Engineer: The target is RhaR, an HTH-type transcriptional activator from Pseudomonas, and the binder is an antibody Fv.
Target sequence: MAYSQQNAARATVTPTPKKNAGGLSPQRERLVKQLILERLGETLEVTELANACSLSRSHFSRAFKCSTGLSPQEWIREQRINRAKLLIQHTDLSLTQISLECGFCDQAHFCHMFTRSEGINPFAWRCRTVRAISHATR
Starting design: VH: EVQLVQSGAEVKKPGASVKVSCKASGYLFTLYKIYWVRQAPGQGLEWIGEISPYFLSTNFNEKFKSRATLTVDTSTSTAYLELSSLRSEDTAVYYCARRAMTEYWGQGTLVTVSS VL: DIQMTQSPSSLSASVGDRVTITCKASQNIGKNGAWFQQKPGKAPKGLIRSATTLQSGVPSRFSGSGSGTDFTLTISSLQPEDFATYYCQQRYLNSYTFGQGTKVEIK

Here is the predicted structure of the unmutated complex.
Amino acid sequence: MAYSQQNAARATVTPTPKKNAGGLSPQRERLVKQLILERLGETLEVTELANACSLSRSHFSRAFKCSTGLSPQEWIREQRINRAKLLIQHTDLSLTQISLECGFCDQAHFCHMFTRSEGINPFAWRCRTVRAISHATR
Amino acid sequence: EVQLVQSGAEVKKPGASVKVSCKASGYLFTLYKIYWVRQAPGQGLEWIGEISPYFLSTNFNEKFKSRATLTVDTSTSTAYLELSSLRSEDTAVYYCARRAMTEYWGQGTLVTVSS
Amino acid sequence: DIQMTQSPSSLSASVGDRVTITCKASQNIGKNGAWFQQKPGKAPKGLIRSATTLQSGVPSRFSGSGSGTDFTLTISSLQPEDFATYYCQQRYLNSYTFGQGTKVEIK
Repeated sequence: MAYSQQNAARATVTPTPKKNAGGLSPQRERLVKQLILERLGETLEVTELANACSLSRSHFSRAFKCSTGLSPQEWIREQRINRAKLLIQHTDLSLTQISLECGFCDQAHFCHMFTRSEGINPFAWRCRTVRAISHATR
Repeated sequence: EVQLVQSGAEVKKPGASVKVSCKASGYLFTLYKIYWVRQAPGQGLEWIGEISPYFLSTNFNEKFKSRATLTVDTSTSTAYLELSSLRSEDTAVYYCARRAMTEYWGQGTLVTVSS
Repeated sequence: DIQMTQSPSSLSASVGDRVTITCKASQNIGKNGAWFQQKPGKAPKGLIRSATTLQSGVPSRFSGSGSGTDFTLTISSLQPEDFATYYCQQRYLNSYTFGQGTKVEIK
């Protein structure tokens, strides 16, 4: 909770908690998240994201982390894994095709990052998830 | 196999409007932007605008911003370009394209504007 | 507005020749350049994205290089099926601009 006070009689001010002053404005946050989500499969440099927000790279990275809890690169990786899960669930694409569509440099890197995020490799994840979805729709 | 299938050729008079459709199949429609390009006879490629089907946001080449409208129907996976106040210099083949790792284009729609 | 200046406007070459087409952006676009091939009566076909990445199904004789403002498409050994018009494109942020095109004719 932001906590501010006005006291006309006091020379000393109790420090108030700052709002999320180092974060992105809601407008900048929406803009950059949309840009990332629409370009996940592409080379998307942090400098380009910062420029879209009219911020320096270093200011943007700090503000993004303040707003989201993650660096821009970490957030992008998380969204790439989330996109891969959607493609696994809703398409017939091979895991090689999915890794390419999500912007991973090769299938081995994709499998490593997916396993780190989800606890199992994407082949096992697909088998478990596709069976569960098929069972639930009976 | 991703496909973008466009509506058929159109003949219009100056001052009319045209609406070109682009039906997408073989992929999750809302995940990727669609952009529109035209090519006048014997000329190069000219960008018109783009639309994000999920966010419903658009960006336009300033040249077309006052006359072009981009929409989508996510239930049919179809994108639309509407161009109003047509002139003879709007005679062109109009293409839709998907912005993605693998880029697919529609077959093109010839729009002829003549009196 | 980001302009893309493409050269040459046309060229003639023999089968087996190395062909180079260049494109200059009016501002730094990072790696946001693409290359397209178009044959008469057909839609453009993507060749290169992100300045250097070959699209799926494109022969390895095609390559892209550059970043920032200067971009190059190279065909290492021209084949008869490669005569076409080639376009560069910028796609920086939310805009797109094409170069003027280069017509490649086989001698």
How does it sit?

Analyst: The heavy chain (HC) meets target Gln34, Glu38, Glu42, Arg83 and Glu101, while the light chain (LC) meets Arg39 and the helix carrying Glu48, Asn51 and Ala52. Numbering is sequential along each chain, and residues without HC or LC belong to the target. Every structure and outcome here is a prediction, with no measurement behind it.

Engineer: The first round makes HC Ser52Leu and Ser57Asn in CDR-H2, where the serines hydrogen-bond to Glu38 and Gln34 respectively. What happens?

Analyst: Predicted affinity decreases sharply. HC Leu52 rests against Glu38, HC Asn57 bonds to Glu38 instead of Gln34, and HC Phe55 loses its Glu38 packing. The larger side chains may crowd this helix.

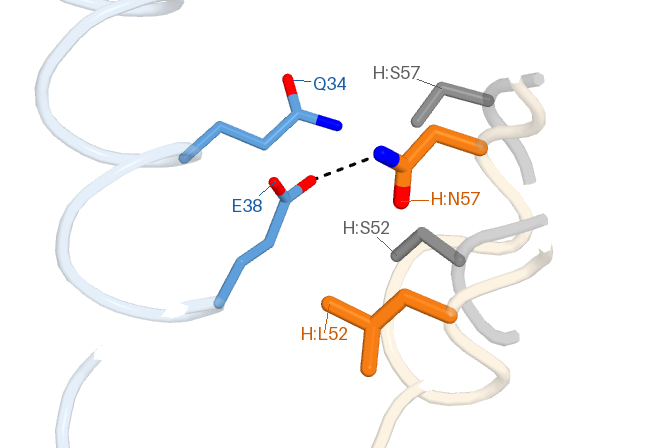
HC Ser52Leu and Ser57Asn near Gln34 and Glu38, with old side chains gray, new ones orange and target residues blue. The close-ups each come from a single predicted structure, whose polar contacts are dashed; a bond that most other predictions lack is treated as absent in the text.

Engineer: What about LC Gly30Leu in CDR-L1, where glycine has no lasting contact?

Analyst: Predicted affinity increases, and this becomes the parent sequence that later changes build on. Leucine lies against Glu45, Thr47 and Glu48, probably covering nonpolar parts of their side chains that glycine cannot reach.

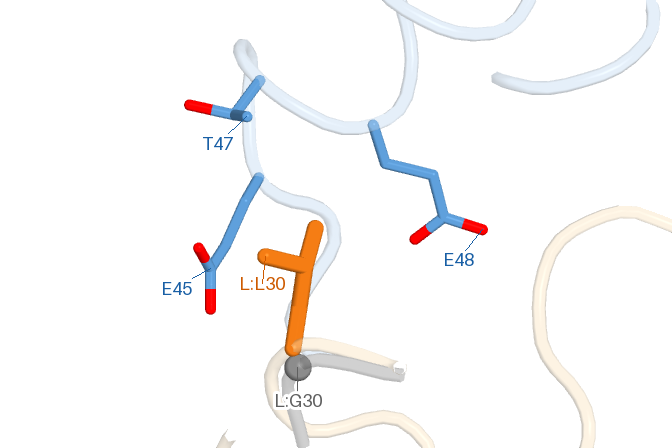
LC Gly30Leu with Glu45, Thr47 and Glu48.

Engineer: Next come HC Ala100Gly and Met101Asn in CDR-H3. The alanine grazes Glu101, and the methionine packs against Leu100 and Glu101.

Analyst: The pair scores above the parent sequence and is kept. Both new residues make only light contact, but HC Arg99 gains packing against Glu42, while LC Arg49 and Ser50 lose bonds to the target backbone. A less bulky loop may settle better, though neither change is tested alone.

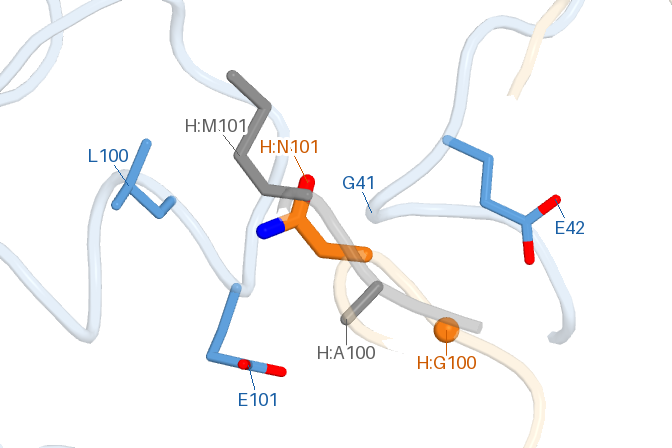
HC Ala100Gly and Met101Asn with Gly41, Glu42, Leu100 and Glu101.

Engineer: Take HC Tyr32Phe and Lys33Asn in CDR-H1, HC Tyr54Gln in CDR-H2, and LC Lys31Ser in CDR-L1. In order, the old residues bond to Glu101, salt-bridge Glu38, bond to the Gln5 backbone and brush Glu45.

Analyst: Predicted affinity holds about level, so the parent sequence stays. Those HC bonds and the salt bridge go, but LC Ser31 bonds to Glu45, LC Asn94 to Glu38, and the HC Leu31 backbone to Arg83. Gains plausibly offset losses.

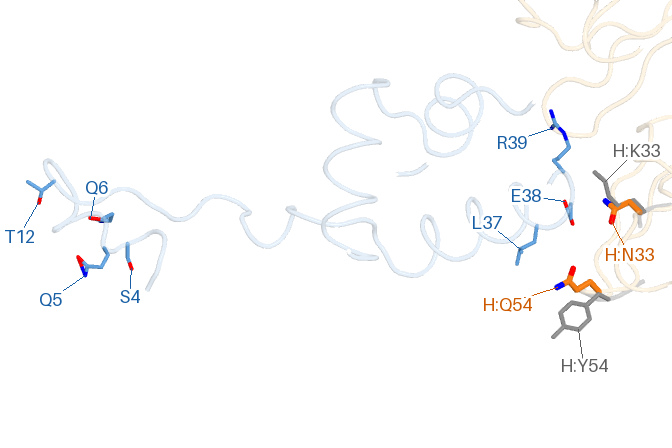
HC Tyr54Gln and Lys33Asn with target residues including Gln5, Leu37 and Glu38.

Engineer: And LC Ser50Asp in CDR-L2, where serine only skims Thr43?

Analyst: It scores about even and is not kept. Aspartate hydrogen-bonds to the side chain and backbone of Thr43, but sits near Glu42, whose like charge may cancel the benefit.

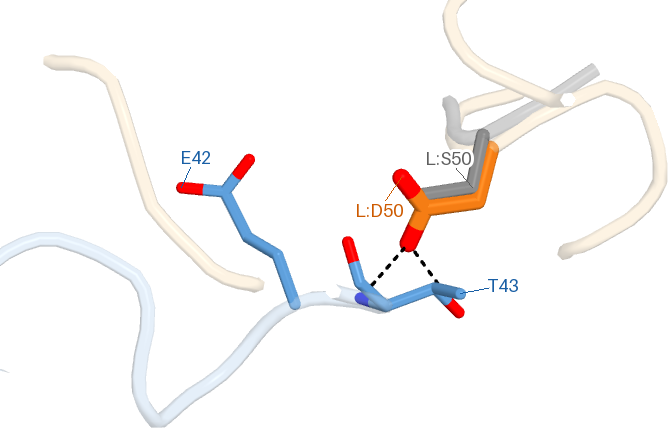
LC Ser50Asp with Glu42 and Thr43.

Engineer: This round combines HC Thr30Ile and Phe55Tyr with LC Asn32Tyr and Leu93Met. HC Thr30 has no stable contact, and HC Phe55 covers Gln34, Leu37 and Glu38. LC Asn32 bonds to Arg39 and Glu48, and LC Leu93, in CDR-L3, lies against Glu48 and Ala52.

Analyst: The design falls far below the parent sequence. LC Met93 adds Asn51 and LC Tyr32 adds Glu45, but the Arg39 bond disappears and HC Tyr55 misses Leu37. Those losses may outweigh the new contacts, though the blame cannot be separated.

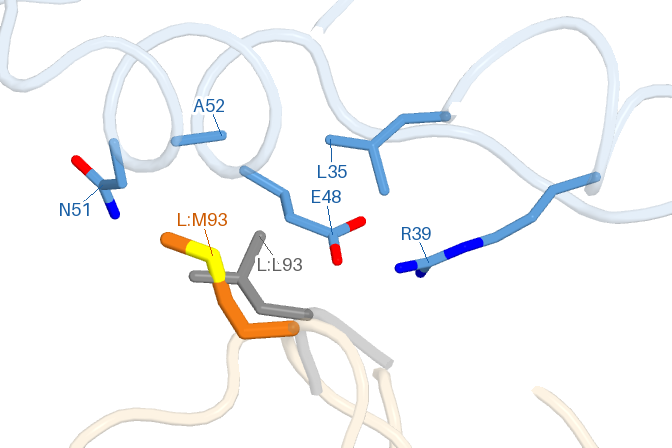
LC Leu93Met with Leu35, Arg39, Glu48, Asn51 and Ala52.

Engineer: How about HC Leu28Asn and Arg98Phe with LC Tyr92Thr and Leu93Tyr? HC Leu28, in CDR-H1, touches Leu87, His90 and Thr91, and HC Arg98, in CDR-H3, salt-bridges Glu101. Both LC residues meet Glu48, with the tyrosine also bonding to Asn51.

Analyst: Predicted affinity decreases steeply. The complex is too uncertain for its new contacts to be read. Disturbing anchors on both chains at once is a plausible cause.

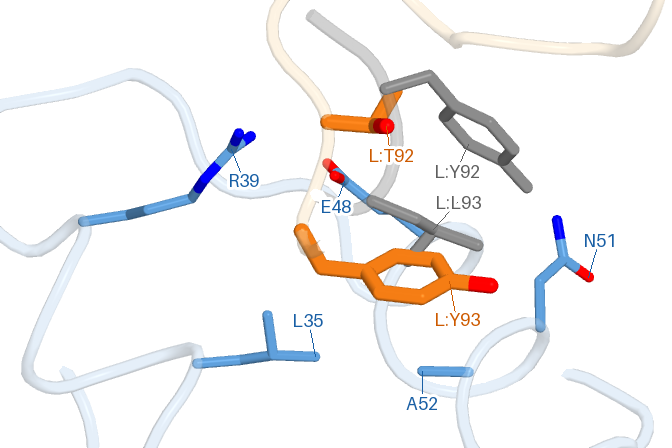
LC Leu93Tyr and Tyr92Thr with Leu35, Arg39, Glu48, Asn51 and Ala52.

Engineer: Then HC Tyr54Val and Phe55Thr, where tyrosine contacts Gln5 and phenylalanine covers Gln34, Leu37 and Glu38?

Analyst: That scores below the parent sequence. HC Val54 finds no regular partner, HC Thr55 just grazes Gln34, and HC Ser52 loses its Glu38 bond. Short branched side chains probably cannot cover the surface the rings do.

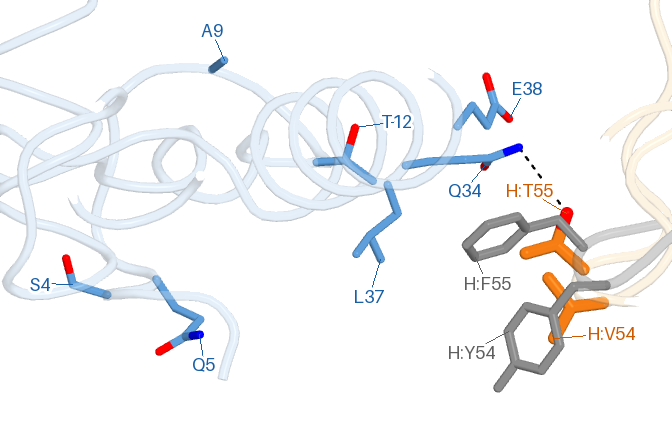
HC Phe55Thr and Tyr54Val with target residues including Gln5, Gln34, Leu37 and Glu38.

Engineer: What does LC Lys31Asn do alone, given that lysine only brushes Glu45?

Analyst: Predicted affinity is essentially unchanged, and the parent sequence stands. Asparagine packs against Glu45, so the lysine's charge apparently contributes little.

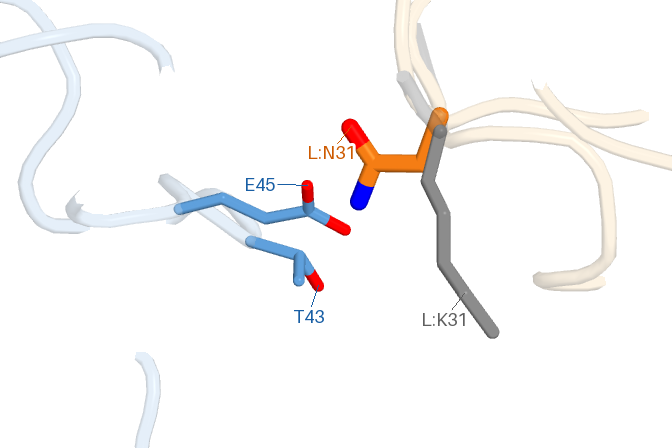
LC Lys31Asn with Thr43 and Glu45.

Engineer: And HC Arg98Glu, at the salt bridge to Glu101?

Analyst: There is a large decrease in predicted affinity. The new glutamate holds no target contact, and HC Arg99 loses its packing against Glu42. Reversing the charge removes an ion pair and probably adds repulsion from this acidic surface.

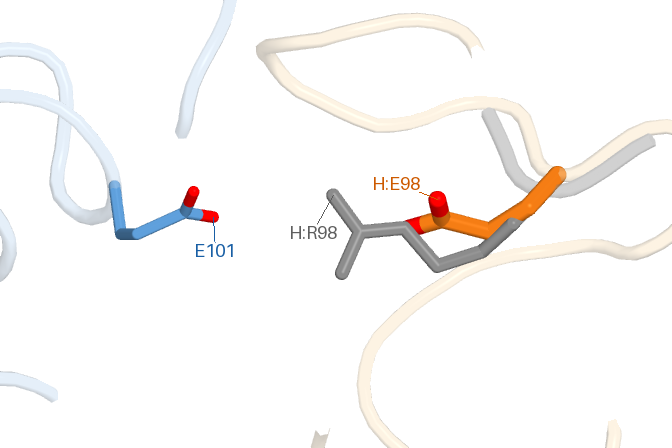
HC Arg98Glu with Glu101.

Engineer: LC Arg49His changes a framework residue that lightly touches Gly41, Glu42 and Thr43. Does it matter?

Analyst: It scores level with the parent sequence and is set aside. Histidine rests on Glu42 and LC Ser50 engages Thr43, while HC Leu28 leaves Leu87. With no salt bridge, this arginine seems replaceable.

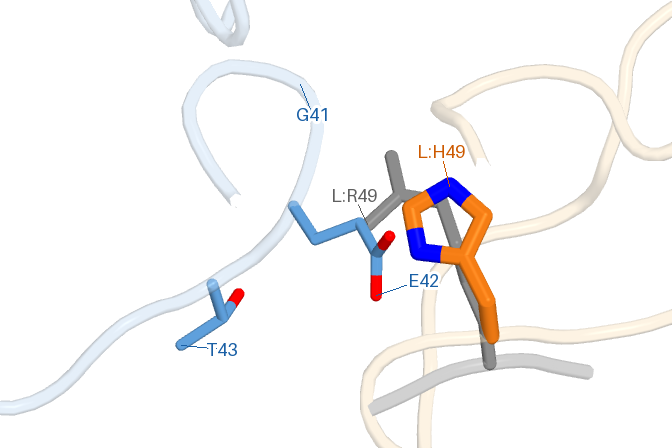
LC Arg49His with Gly41, Glu42 and Thr43.

Engineer: Consider HC Phe29Leu, Phe55Ser and Ser57Asn with LC Tyr92Thr. HC Phe29 has no consistent contact, HC Phe55 covers Gln34, Leu37 and Glu38, HC Ser57 bonds to Gln34, and LC Tyr92 holds Glu48 and Asn51.

Analyst: Predicted affinity decreases greatly. The pose shifts, HC Ser55 and Asn57 merely skim Gln34, and LC Thr92 and Leu93 both let go of Glu48. Removing a contacting ring from each chain probably loosens the fit.

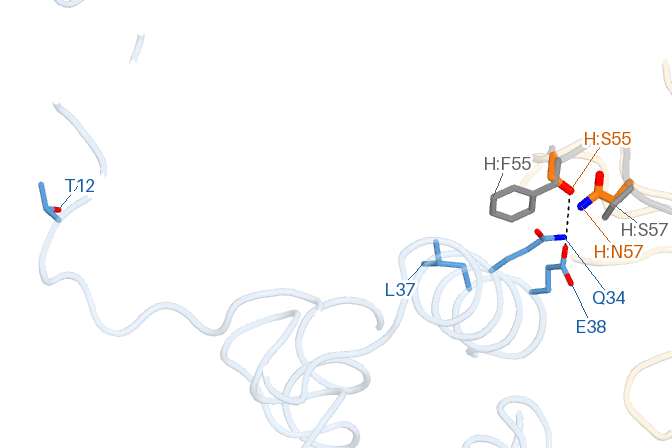
HC Phe55Ser and Ser57Asn with Thr12, Gln34, Leu37 and Glu38.

Engineer: Now HC Leu31Trp and Tyr32Phe in CDR-H1, with LC Lys31Asn and Tyr96Ser. The old residues respectively pack against Arg83, bond to Glu101, brush Glu45 and make no sustained contact.

Analyst: Predicted affinity increases, and all four enter the parent sequence. In a shifted pose, HC Trp31 spans Arg83, Leu86 and Leu87, HC Phe32 packs against Glu101, and LC Asn31 bonds to Glu45. LC Ser96 stays clear of the target. HC Asn101 gains a backbone bond with Gly41, while HC Leu28 loses its contacts. Tryptophan's broad ring on a leucine patch is an appealing explanation, but no variant isolates it.

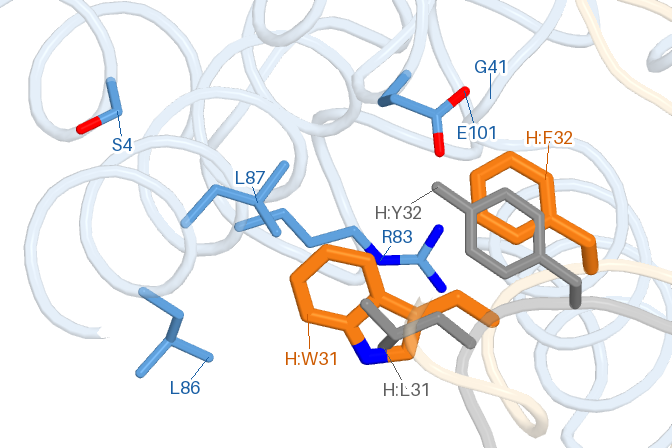
HC Leu31Trp and Tyr32Phe with target residues including Arg83, Leu86, Leu87 and Glu101.

Engineer: What about LC Leu30Phe, where leucine now lies against Thr47 and Glu48?

Analyst: It scores below the parent sequence. The ring keeps Thr47 but trades Glu48 for Asn51, and LC Ser50 loses its Thr43 bond. This spot seems to reward a side chain of leucine's size and shape.

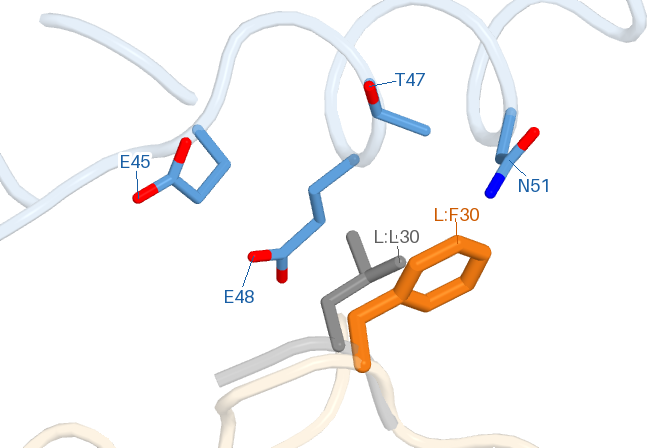
LC Leu30Phe with Glu45, Thr47, Glu48 and Asn51.

Engineer: Next are HC Phe32Trp and Arg99Pro with LC Ser50Arg and Tyr92Trp. HC Phe32 touches Glu101, HC Arg99 salt-bridges Glu42 beside Arg39, LC Ser50 bonds to Thr43, and LC Tyr92 bonds to Asn51.

Analyst: Predicted affinity decreases heavily. LC Arg50 gains a salt bridge to Glu45 and HC Trp32 reaches Gly41, but HC Pro99 hardly meets Glu42, and LC Trp92 packs without the Asn51 bond. Losing the Glu42 ion pair while stiffening CDR-H3 is one likely cause.

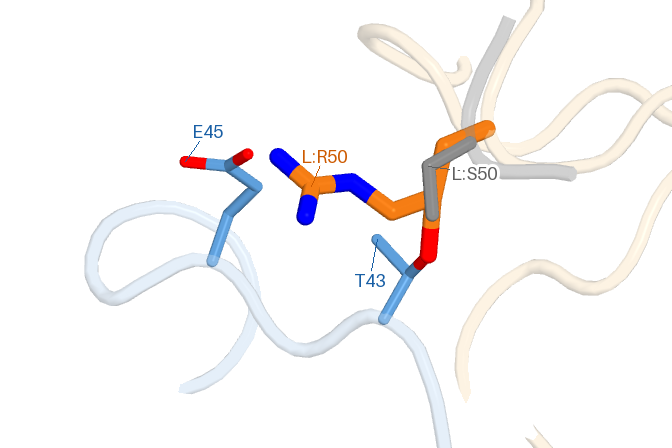
LC Ser50Arg with Thr43 and Glu45.

Engineer: How do HC Tyr27Trp and Asn101Gly fare with LC Arg49Tyr and Leu93Phe? HC Tyr27, in CDR-H1, grazes Glu101, and HC Asn101 bonds to the backbones of Gly41, Leu100 and Phe104. LC Arg49 has only glancing contacts, and LC Leu93 meets Glu48 and Ala52.

Analyst: They score below the parent sequence. LC Tyr49 reaches Glu42 and LC Phe93 reaches Leu35, but HC Gly101 keeps only the Gly41 bond, and LC Asn31 loses its Glu45 bond. The missing polar contacts may explain the drop.

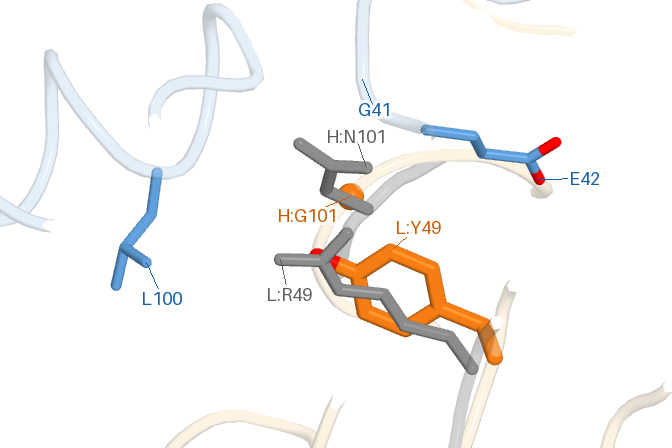
HC Asn101Gly and LC Arg49Tyr near Gly41, Glu42 and Leu100, with the old binder laid onto the new pose.

Engineer: And HC Phe32Tyr, Phe55Asp and Asn101Leu with LC Asn32His? The old residues respectively touch Glu101, cover Gln34, Leu37 and Glu38, bond to the target backbone, and bridge Arg39 and Glu48.

Analyst: That lands far below the parent sequence, with no dependable pose to inspect. Chemically, HC Asp55 would bring negative charge toward Glu38, and leucine cannot make asparagine's side-chain bonds, so either could contribute.

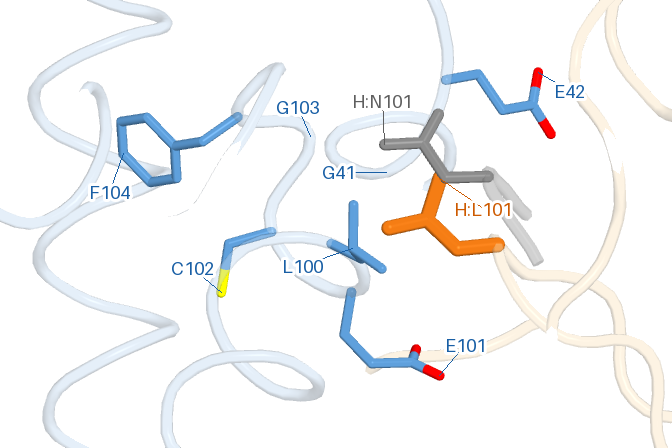
HC Asn101Leu with Gly41, Glu42 and the stretch from Leu100 to Phe104.

Engineer: Which design comes out best overall?

Analyst: The one carrying HC Leu31Trp, Tyr32Phe, Ala100Gly and Met101Asn with LC Gly30Leu, Lys31Asn and Tyr96Ser. Its predicted affinity is far above the starting design's, and its interface is modelled confidently.
Final design: VH: EVQLVQSGAEVKKPGASVKVSCKASGYLFTWFKIYWVRQAPGQGLEWIGEISPYFLSTNFNEKFKSRATLTVDTSTSTAYLELSSLRSEDTAVYYCARRGNTEYWGQGTLVTVSS VL: DIQMTQSPSSLSASVGDRVTITCKASQNILNNGAWFQQKPGKAPKGLIRSATTLQSGVPSRFSGSGSGTDFTLTISSLQPEDFATYYCQQRYLNSSTFGQGTKVEIK

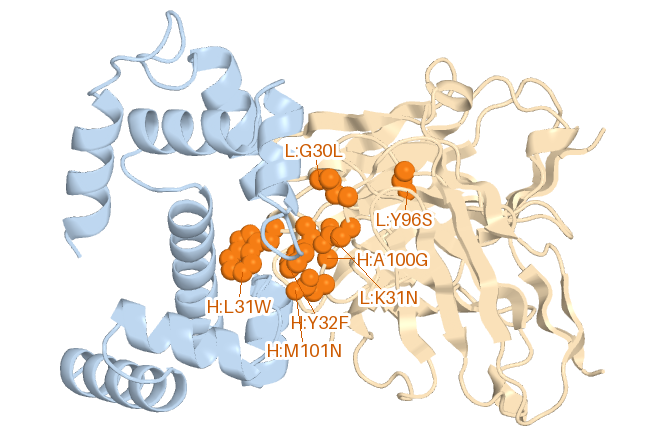
The whole final complex, with the target pale blue, the binder pale orange and side chains that differ from the start as orange spheres.

Engineer: So what does this target want from a binder?

Analyst: The predictions favor positive charges paired with its glutamates: HC Arg98 with Glu101 and, less directly supported, HC Arg99 with Glu42 and HC Lys33 with Glu38. They also favor well-fitted nonpolar cover, from LC Leu30 on Thr47 and Glu48, HC Phe55 on Leu37, HC Trp31 on Leu86 and Leu87, and LC Tyr92 and Leu93 along the Glu48 helix. Compact polar residues suit HC 52, 57 and 101 and LC 32, while LC 31, 49 and 50 tolerate some variation.

The predictions argue against an acid at HC 98, a phenylalanine at LC 30, shrinking the rings at HC 55 or LC 92, and giving up established hydrogen bonds for bulk. The evidence is clearest for HC 98 and LC 30, which are changed alone, and most of the rest is inferred from combined changes.